# Fv variants against a cyclic-phosphate processing Receiver domain-containing protein

Target, Cyclic-phosphate processing Receiver domain-containing protein: MIIWLDDLRDPKDYGYPDALWFKTSQKFMDFLDNRSKFYRYVTEWHFDNDLGEGSEMEGYDCLLALEEKLVYGKLPVHDAKLYVHTSNPSAAQKFMLAKESFLKYRITILRNNY

Starting Fv (heavy chain HC and light chain LC, each numbered sequentially): VH: QVQLQESGPGLVKPSETLSLTCTVSGFTFSYYRYHWVRQAPGKGLEWLGVIIGTIRRYYNTPFTSRLTISVDTSKNQFSLKLSSVTAADTAVYYCARNRGAAIAHWGQGTLVTVSS VL: EIVLTQSPDFQSVTPKEKVTITCRASQSIYTDLHWYQQKPDQSPKLLIKHASTLQSGIPSRFSGSGSGTDFTLTINSLEAEDAATYYCQQTFSELNTFGQGTKLEIK

A model of the two together, with the target as the first chain:
């Protein structure tokens, strides 16, 4: 299962036609809060930081919410990759600071500027 | 809409611990950034710290040894403890909340006076 | 620590004039700067987020610009209710900071 958090980039256009596309932080948080049984099947997470005016949170805040689920044992995942789609240096730096924390849960954070 | 309300003692003795609670109403407690900001009389805003969700805490450098921010999700509350207070800690204390980077929701503020 | 320096500290202004307030950061903060208005005995109110994005419900006479280290808040055609203290805030660092404030008074 591929998770795609991006308000503008359609995952079909980037080779991920079967990805679950979340255009807003609110829809992504609903998934995190209500679908914990499916997290073990996620093999890739794709995060943009700027989610537009329709979102209450930025992608980095969504990353920290995901980390909280991992810390409390509410997110049993297999080995996965987390791709950061932002070219914003501030956002990219914040995401990469979380790299070692996520690696403890077998999630590798990688930059991927489209 | 969402409302934040500070509560706690308005007077604290020097060397004691200042303790405040912010109650969040209008929304169920969820994943947000919860800030404490203070303003000494006639002075500017001073950012004290933030708790993000329930686990990540960042404190302004002068306060790292004295400041604790905590959350009680069952009560929709987050709290401030500032130890070893002096007269310099006299201020209006604001609790605040946001999801993005910018703070859109502020409490009314509560004056805390540190006096012997 | 990222220091934000506002200019001017104080300005006496006439209604309907254009007012400009600056905020300078001690290092690049990209567009991670926000503007707040605070009236006497009131909590701060968010005006502008991410340097230039107007917060919902804020009058269009307010605008923001800048990136990197130099930022500007502009009030086109000042109104009497705009008399307040204005603060910039950076969120580039998780250790946030505020500028020292700019007080606007009506002549």
């Amino acid at each position: 299962m591929i998770i795609w958090l991006d308000d503008l980039r359609d995952p079909k256009d980037y080779g991920y036609p079967d990805a679950l596309w979340f255009k807003t932080s609110q829809k992504f948080m609903d998934f995190l809060d209500n679908r914990s049984k499916f997290y073990r099947y996620v093999t890739e997470w794709h995060f943009d930081n700027d989610l537009g005016e329709g979102s209450e949170m930025e992608g980095y805040d969504c990353l920290l919410a995901l980390e909280e689920k991992l810390v409390y044992g509410k997110l049993p995942v297999h080995d996965a990759k987390l791709y950061v789609h932002t070219s914003n240096p501030s956002a990219a730096q914040k995401f990469m600071l979380a790299k070692e924390s996520f690696l403890k849960y077998r999630i590798t954070i990688l930059r991927n500027n489209y | 809409q969402v409302q934040l309300q500070e509560s706690g003692p308005g007077l604290v003795k020097p060397s004691e611990t200042l303790s405040l609670t912010c109650t969040v109403s209008g929304f169920t407690f969820s994943y947000y950034r919860y800030h404490w900001v203070r303003q000494a009389p006639g002075k500017g805003l001073e950012w004290l710290g933030v708790i993000i969700g329930t686990i990540r805490r960042y404190y302004n450098t002068p306060f790292t040894s004295r400041l604790t921010i905590s959350v009680d999700t069952s009560k929709n509350q987050f709290s401030l403890k500032l130890s070893s207070v002096t007269a310099a800690d006299t201020a209006v204390y604001y609790c605040a909340r946001n999801r993005g980077a910018a703070i859109a929701h502020w409490g009314q503020g509560t004056l805390v006076t540190v006096s012997s | 620590e990222i220091v934000l320096t506002q200019s001017p500290d104080f300005q006496s202004v006439t209604p309907k004039e254009k007012v400009t307030i600056t905020c300078r950061a001690s290092q690049s903060i990209y567009t991670d700067l926000h503007w707040y208005q605070q009236k006497p005995d009131q909590s701060p109110k968010l005006l502008i987020k991410h340097a230039s994005t107007l917060q919902s419900g804020i009058p269009s006479r307010f605008s923001g610009s800048g990136s990197g280290t130099d930022f500007t808040l502009t009030i086109n055609s000042l109104e009497a209710e705009d008399a307040a203290t204005y603060y910039c805030q950076q969120t580039f660092s998780e250790l946030n900071t505020f500028g020292q404030g700019t007080k606007l008074e009506i002549k």

All structures and outcomes here were predicted computationally, and none was tested experimentally.

## CDR-H1, CDR-H2 and CDR-L1

In round 1, the binder was given Y to L at HC position 31, in CDR-H1, and was predicted to bind about as well as before. Neither the aromatic original nor the aliphatic variant could be placed reliably on the target. The starting Fv remained the working design.

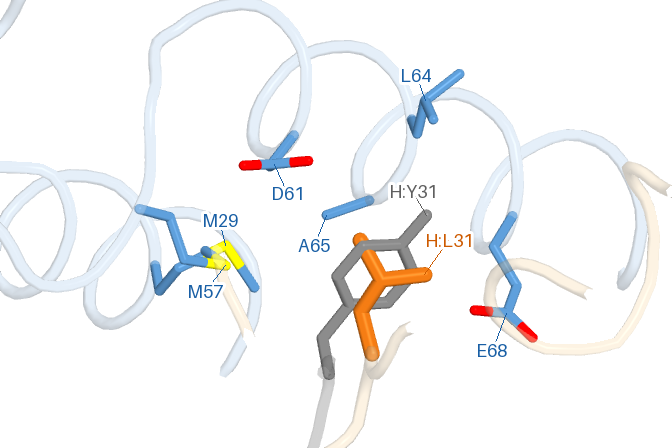
Y to L at HC position 31, with the old side chain gray, the new one orange, and target M29, M57, L64 and E68 blue. Dashes in these pictures mark polar contacts in a single prediction; the text goes by what most predictions agree on, which may be fewer bonds.

In round 2, R to F at HC position 56 (CDR-H2) with D to I at LC position 32 (CDR-L1) appeared to impair predicted binding. Both changes replaced a charge with a hydrophobic group, and their effects could not be separated. The pose remained uncertain.

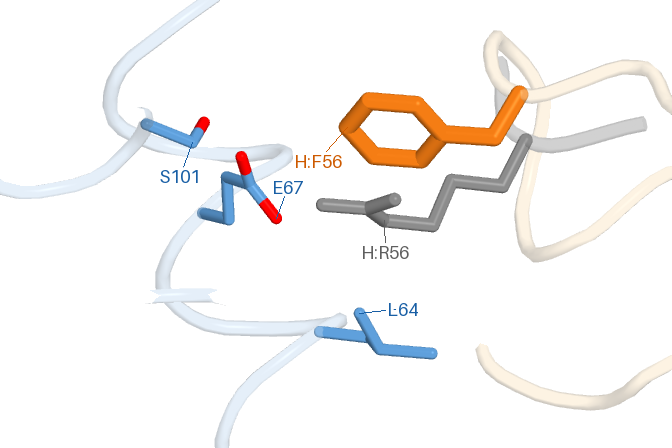
R to F at HC position 56, with target L64, E67 and S101.

When R to N at HC position 33 was made in round 3, the binder was expected to bind worse. CDR-H1 lost a positive charge, but there were no dependable contacts to compare.

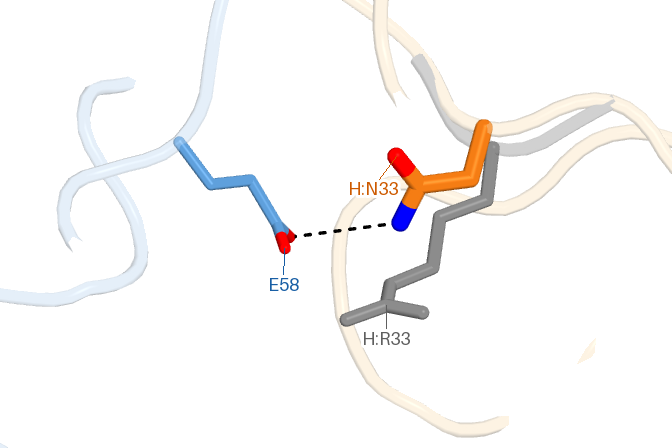
R to N at HC position 33, with target E58 and the old binder overlaid on the new pose.

Given D to L at LC position 32 in round 4, the binder was predicted to bind worse, again without a settled pose. Together with round 2, this hinted that a hydrophobic residue suited the position poorly.

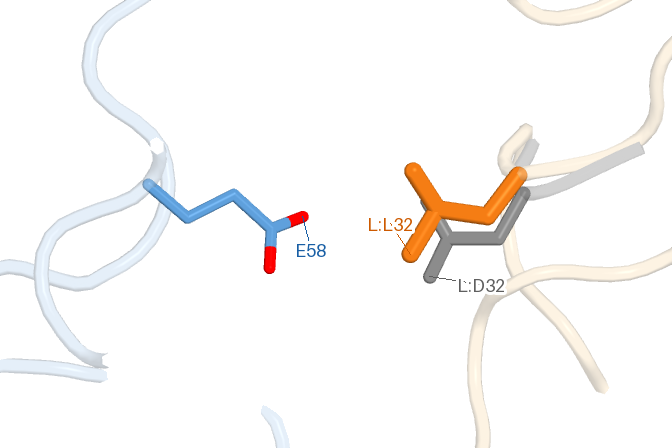
D to L at LC position 32, overlaid in the new pose with target E58.

In round 5, T to N at HC position 54 with I to R at HC position 55 appeared to weaken modelled binding. CDR-H2 acquired an amide and a charge, but the placement was too doubtful to implicate either.

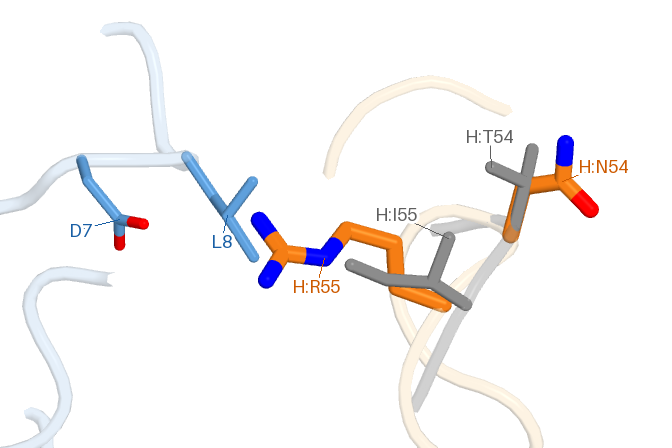
T to N at HC position 54 and I to R at HC position 55, overlaid in the new pose with target D7 and L8.

With R to N at HC position 56 in round 6, the binder was computed to bind worse. Contacts were unresolved, although this and round 2 were both consistent with a useful arginine.

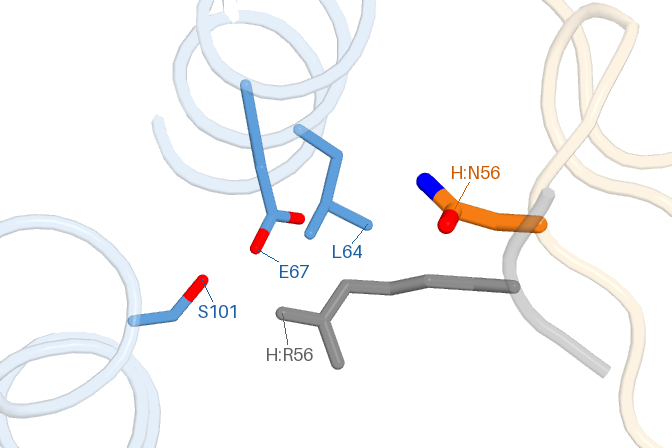
R to N at HC position 56, with target L64, E67 and S101.

Round 7 gave the binder Y to E at LC position 30, and weaker binding was predicted. An acid replaced an aromatic ring in CDR-L1, with no trustworthy structure to explain the cost.

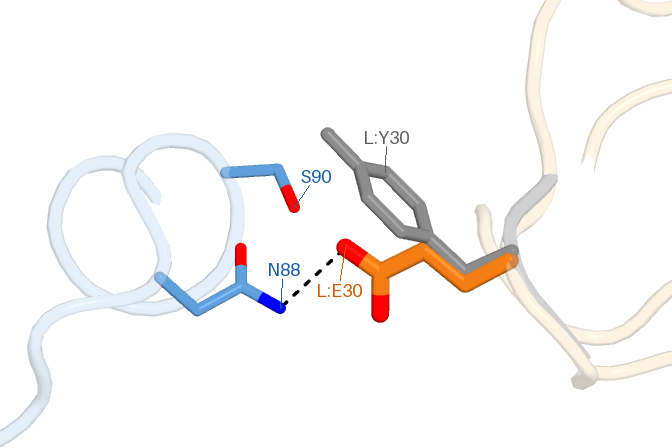
Y to E at LC position 30, overlaid in the new pose with target N88 and S90.

In round 8, I to H at HC position 55 appeared to reduce predicted binding. As in round 5, isoleucine gave way to a more polar residue, and its partners could not be assigned.

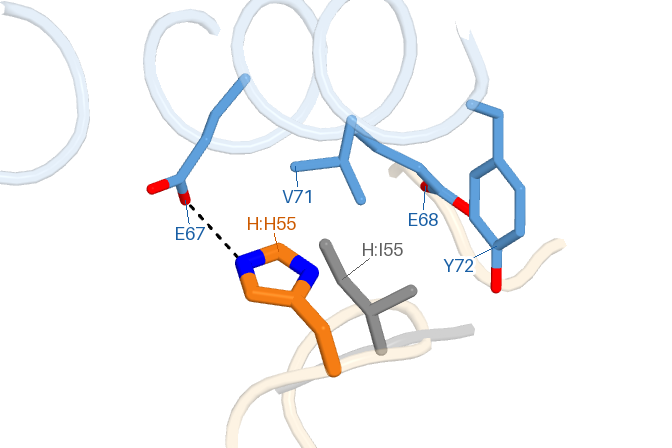
I to H at HC position 55, with target E67, E68, V71 and Y72.

When G to R at HC position 53 was made in round 9, the binder was expected to bind worse. CDR-H2 may have needed glycine's small size or flexibility, though no reliable pose confirmed this. The working design was still the starting Fv.

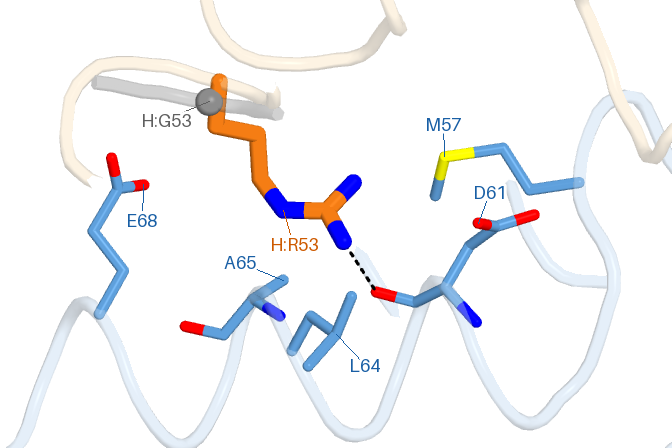
G to R at HC position 53, with target D61, L64, A65 and E68.

## CDR-H3 and CDR-H2

Given R to K at HC position 99 in round 10, the binder was predicted to bind far better. The previously uncertain complex now had a well-defined pose. HC K99, in CDR-H3, lay against target E56, formed a salt bridge with it and hydrogen-bonded to the backbone of target E53. Since the charge was unchanged, lysine's compact amine probably fitted this acidic loop better than arginine's broad guanidinium. This variant became the working design.

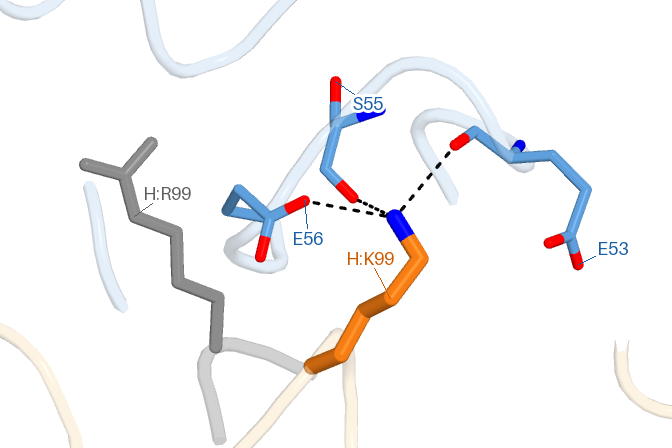
R to K at HC position 99, overlaid in the new pose with target E53, S55 and E56.

In round 11, R to S at HC position 97 appeared to impair modelled binding severely. Arginine had formed a salt bridge with target E56, whereas the short, neutral serine made no lasting contact. HC Y32 also lost its packing against target E56 and M57, and HC K99 its bond to the target E53 backbone. New contacts from HC Y31 and K99 to target M57 did not compensate, suggesting that HC R97 helped secure the whole loop. It was retained.

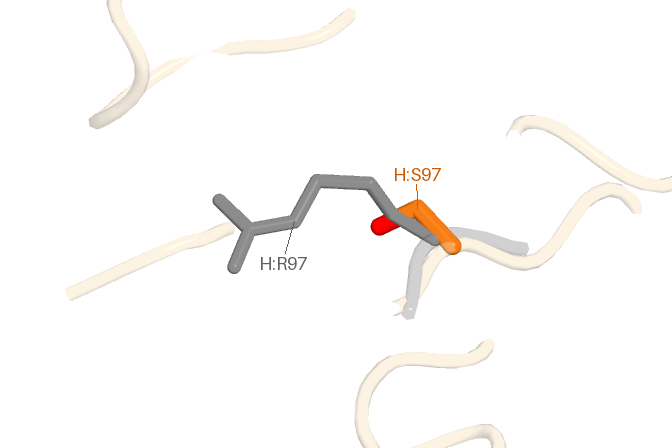
R to S at HC position 97, overlaid in the new pose, with no target residue near enough to draw.

With G to N at HC position 53 and A to T at HC position 101 in round 12, the binder was computed to bind far worse. The original residues had only grazed target E68 and E58, respectively, yet the variant could no longer be placed reliably. At least one site may have lacked room for a larger residue. Neither change was kept.

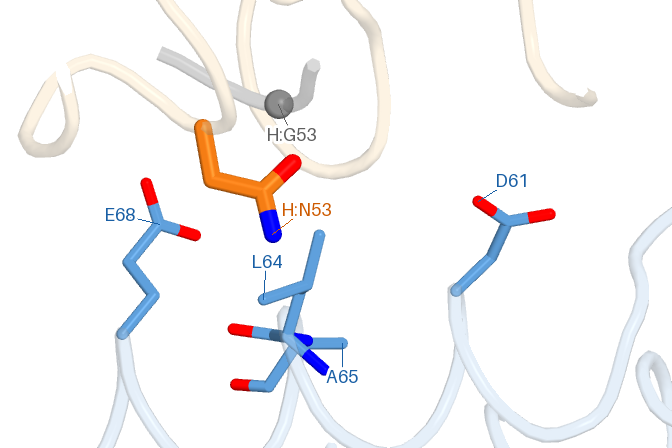
G to N at HC position 53, with target D61, L64, A65 and E68.

Round 13 gave the binder N to R at HC position 98, and better binding was predicted. Asparagine had only brushed target E56 and D61, while the longer, positive arginine formed a salt bridge with target E58. Elsewhere, HC F27 gained contact with target E56, HC Y31 with target L64, and LC Y30 with target S90. HC I52 lost contact with target L64, and HC R33 no longer lay near the like charge of target K94. Pairing another acid in the target loop plausibly drove the gain, and the change entered the working design.

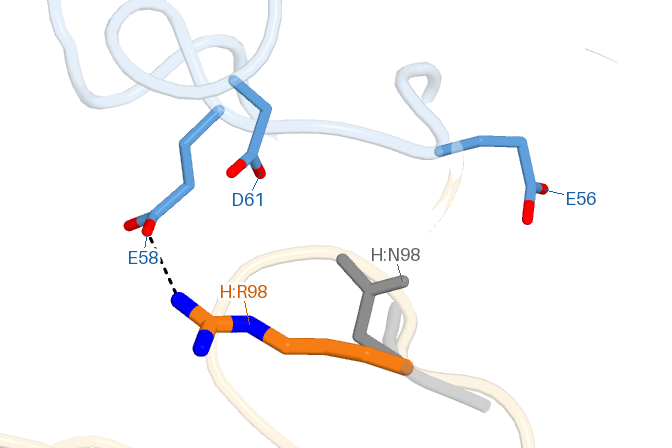
N to R at HC position 98, with target E56, E58 and D61.

In round 14, G to K at HC position 53 with A to Y at HC position 101 appeared to weaken predicted binding greatly. Small residues skimming target E68 and E58 were again enlarged, and the pose again became uncertain. Crowding or loop distortion seemed likely, even with lysine placed near an acid, but neither change could be singled out. Both were discarded.

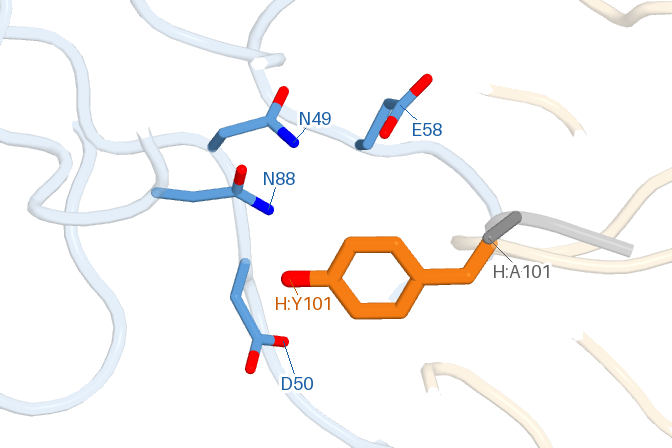
A to Y at HC position 101, with target N49, D50, E58 and N88.

## HC and LC loops across the interface

When R to K at HC position 33 and E to T at LC position 94 were made in round 15, the binder was expected to bind far worse. Lysine preserved arginine's packing and salt bridge with target D61. In CDR-L3, glutamate had made marginal contact with target Y60, and threonine made none that persisted. HC F27 lost contact with target E56, and LC Y30 lost its hydrogen bond to target Q93. These modest differences did not fully explain so large a decline, and the working design was unchanged.

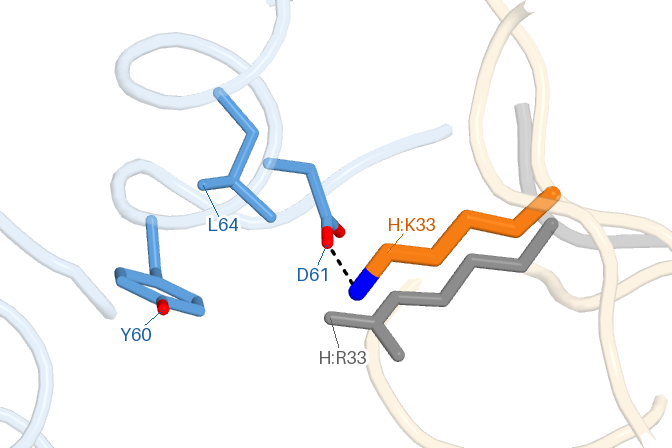
R to K at HC position 33, with target Y60, D61 and L64.

Given T to N at HC position 54 and G to N at HC position 100 in round 16, the binder was predicted to bind about equally well. HC N54 kept the hydrogen bonds to target E68 but not to Y72, and HC I55 lost contact with target V71. HC N100 preserved the backbone pairing with target E56 and added a bond to the backbone of target G52. Gains and losses may have cancelled, and neither change was carried forward.

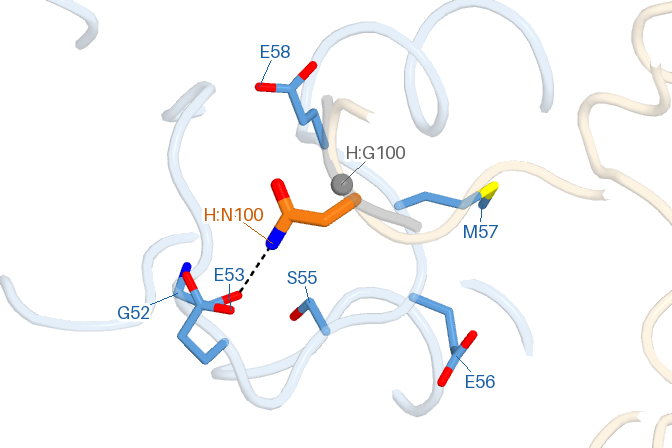
G to N at HC position 100, with target G52, E53, E56 and E58.

In round 17, Y to D at LC position 30 appeared to impair computed binding sharply. Tyrosine had rested against target P89 and S90 and hydrogen-bonded to target Q93, whereas aspartate reached only S90. Glutamate had also fared worse in round 7, suggesting that an acid could not replace the ring's broad surface against this helix. Tyrosine stayed.

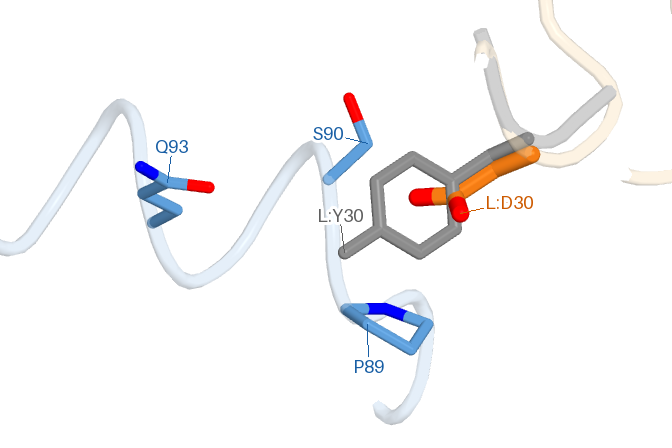
Y to D at LC position 30, with target P89, S90 and Q93.

With F to K at HC position 27 and Y to F at HC position 31 in round 18, the binder was predicted to bind better. HC F27 had leaned on target E56, but lysine found no steady partner, and HC Y32 also lost contact with that glutamate. HC F31 kept tyrosine's contacts with target M57, L64, A65 and E68 and added M29 and D61, while HC F29 settled against target Q26, M29 and D30. Removing the hydroxyl may have seated the ring better in this partly hydrophobic patch, and lysine may have complemented the acidic surface at a distance. Neither change was tested alone, and both were kept.

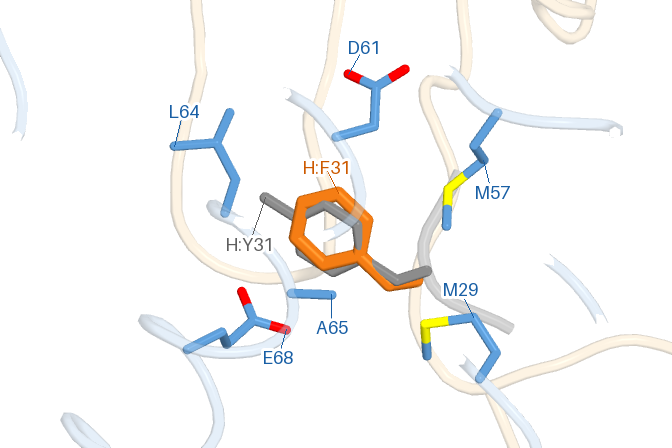
Y to F at HC position 31, with target M29, M57, D61, L64, A65 and E68.

## The whole interface

The round 18 variant ranked highest and was predicted to bind far better than the starting Fv, from which it differed by HC K27, F31, R98 and K99.

Final Fv: VH: QVQLQESGPGLVKPSETLSLTCTVSGKTFSFYRYHWVRQAPGKGLEWLGVIIGTIRRYYNTPFTSRLTISVDTSKNQFSLKLSSVTAADTAVYYCARRKGAAIAHWGQGTLVTVSS VL: EIVLTQSPDFQSVTPKEKVTITCRASQSIYTDLHWYQQKPDQSPKLLIKHASTLQSGIPSRFSGSGSGTDFTLTINSLEAEDAATYYCQQTFSELNTFGQGTKLEIK

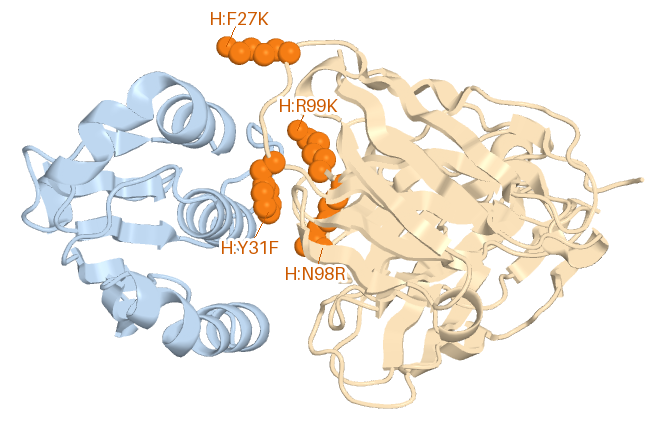
The final complex, with the target pale blue, the binder pale orange and side chains that differ from the start as orange spheres.

The predictions favored a positive CDR-H3 against the target's acidic loop, with HC R97 and specifically lysine at HC position 99 pairing with target E56, and HC R98 with target E58. Further salt bridges joined HC R33 to target D61, HC R56 to target E67, and LC K49 to target E53. Aromatic rings supplied much of the packing: HC F29 and F31 around target M29, and LC Y30 and F92 around target S90. Small polar residues provided hydrogen bonds, from HC S30 to target D33, HC T54 to target E68 and Y72, and LC D32 to target S90.

The predictions disfavored neutral replacements for HC R33, R56 or R97, an acid at LC position 30, a hydrophobic residue at LC position 32, polar replacements for HC I55, and enlargement of HC G53, alone or together with HC A101.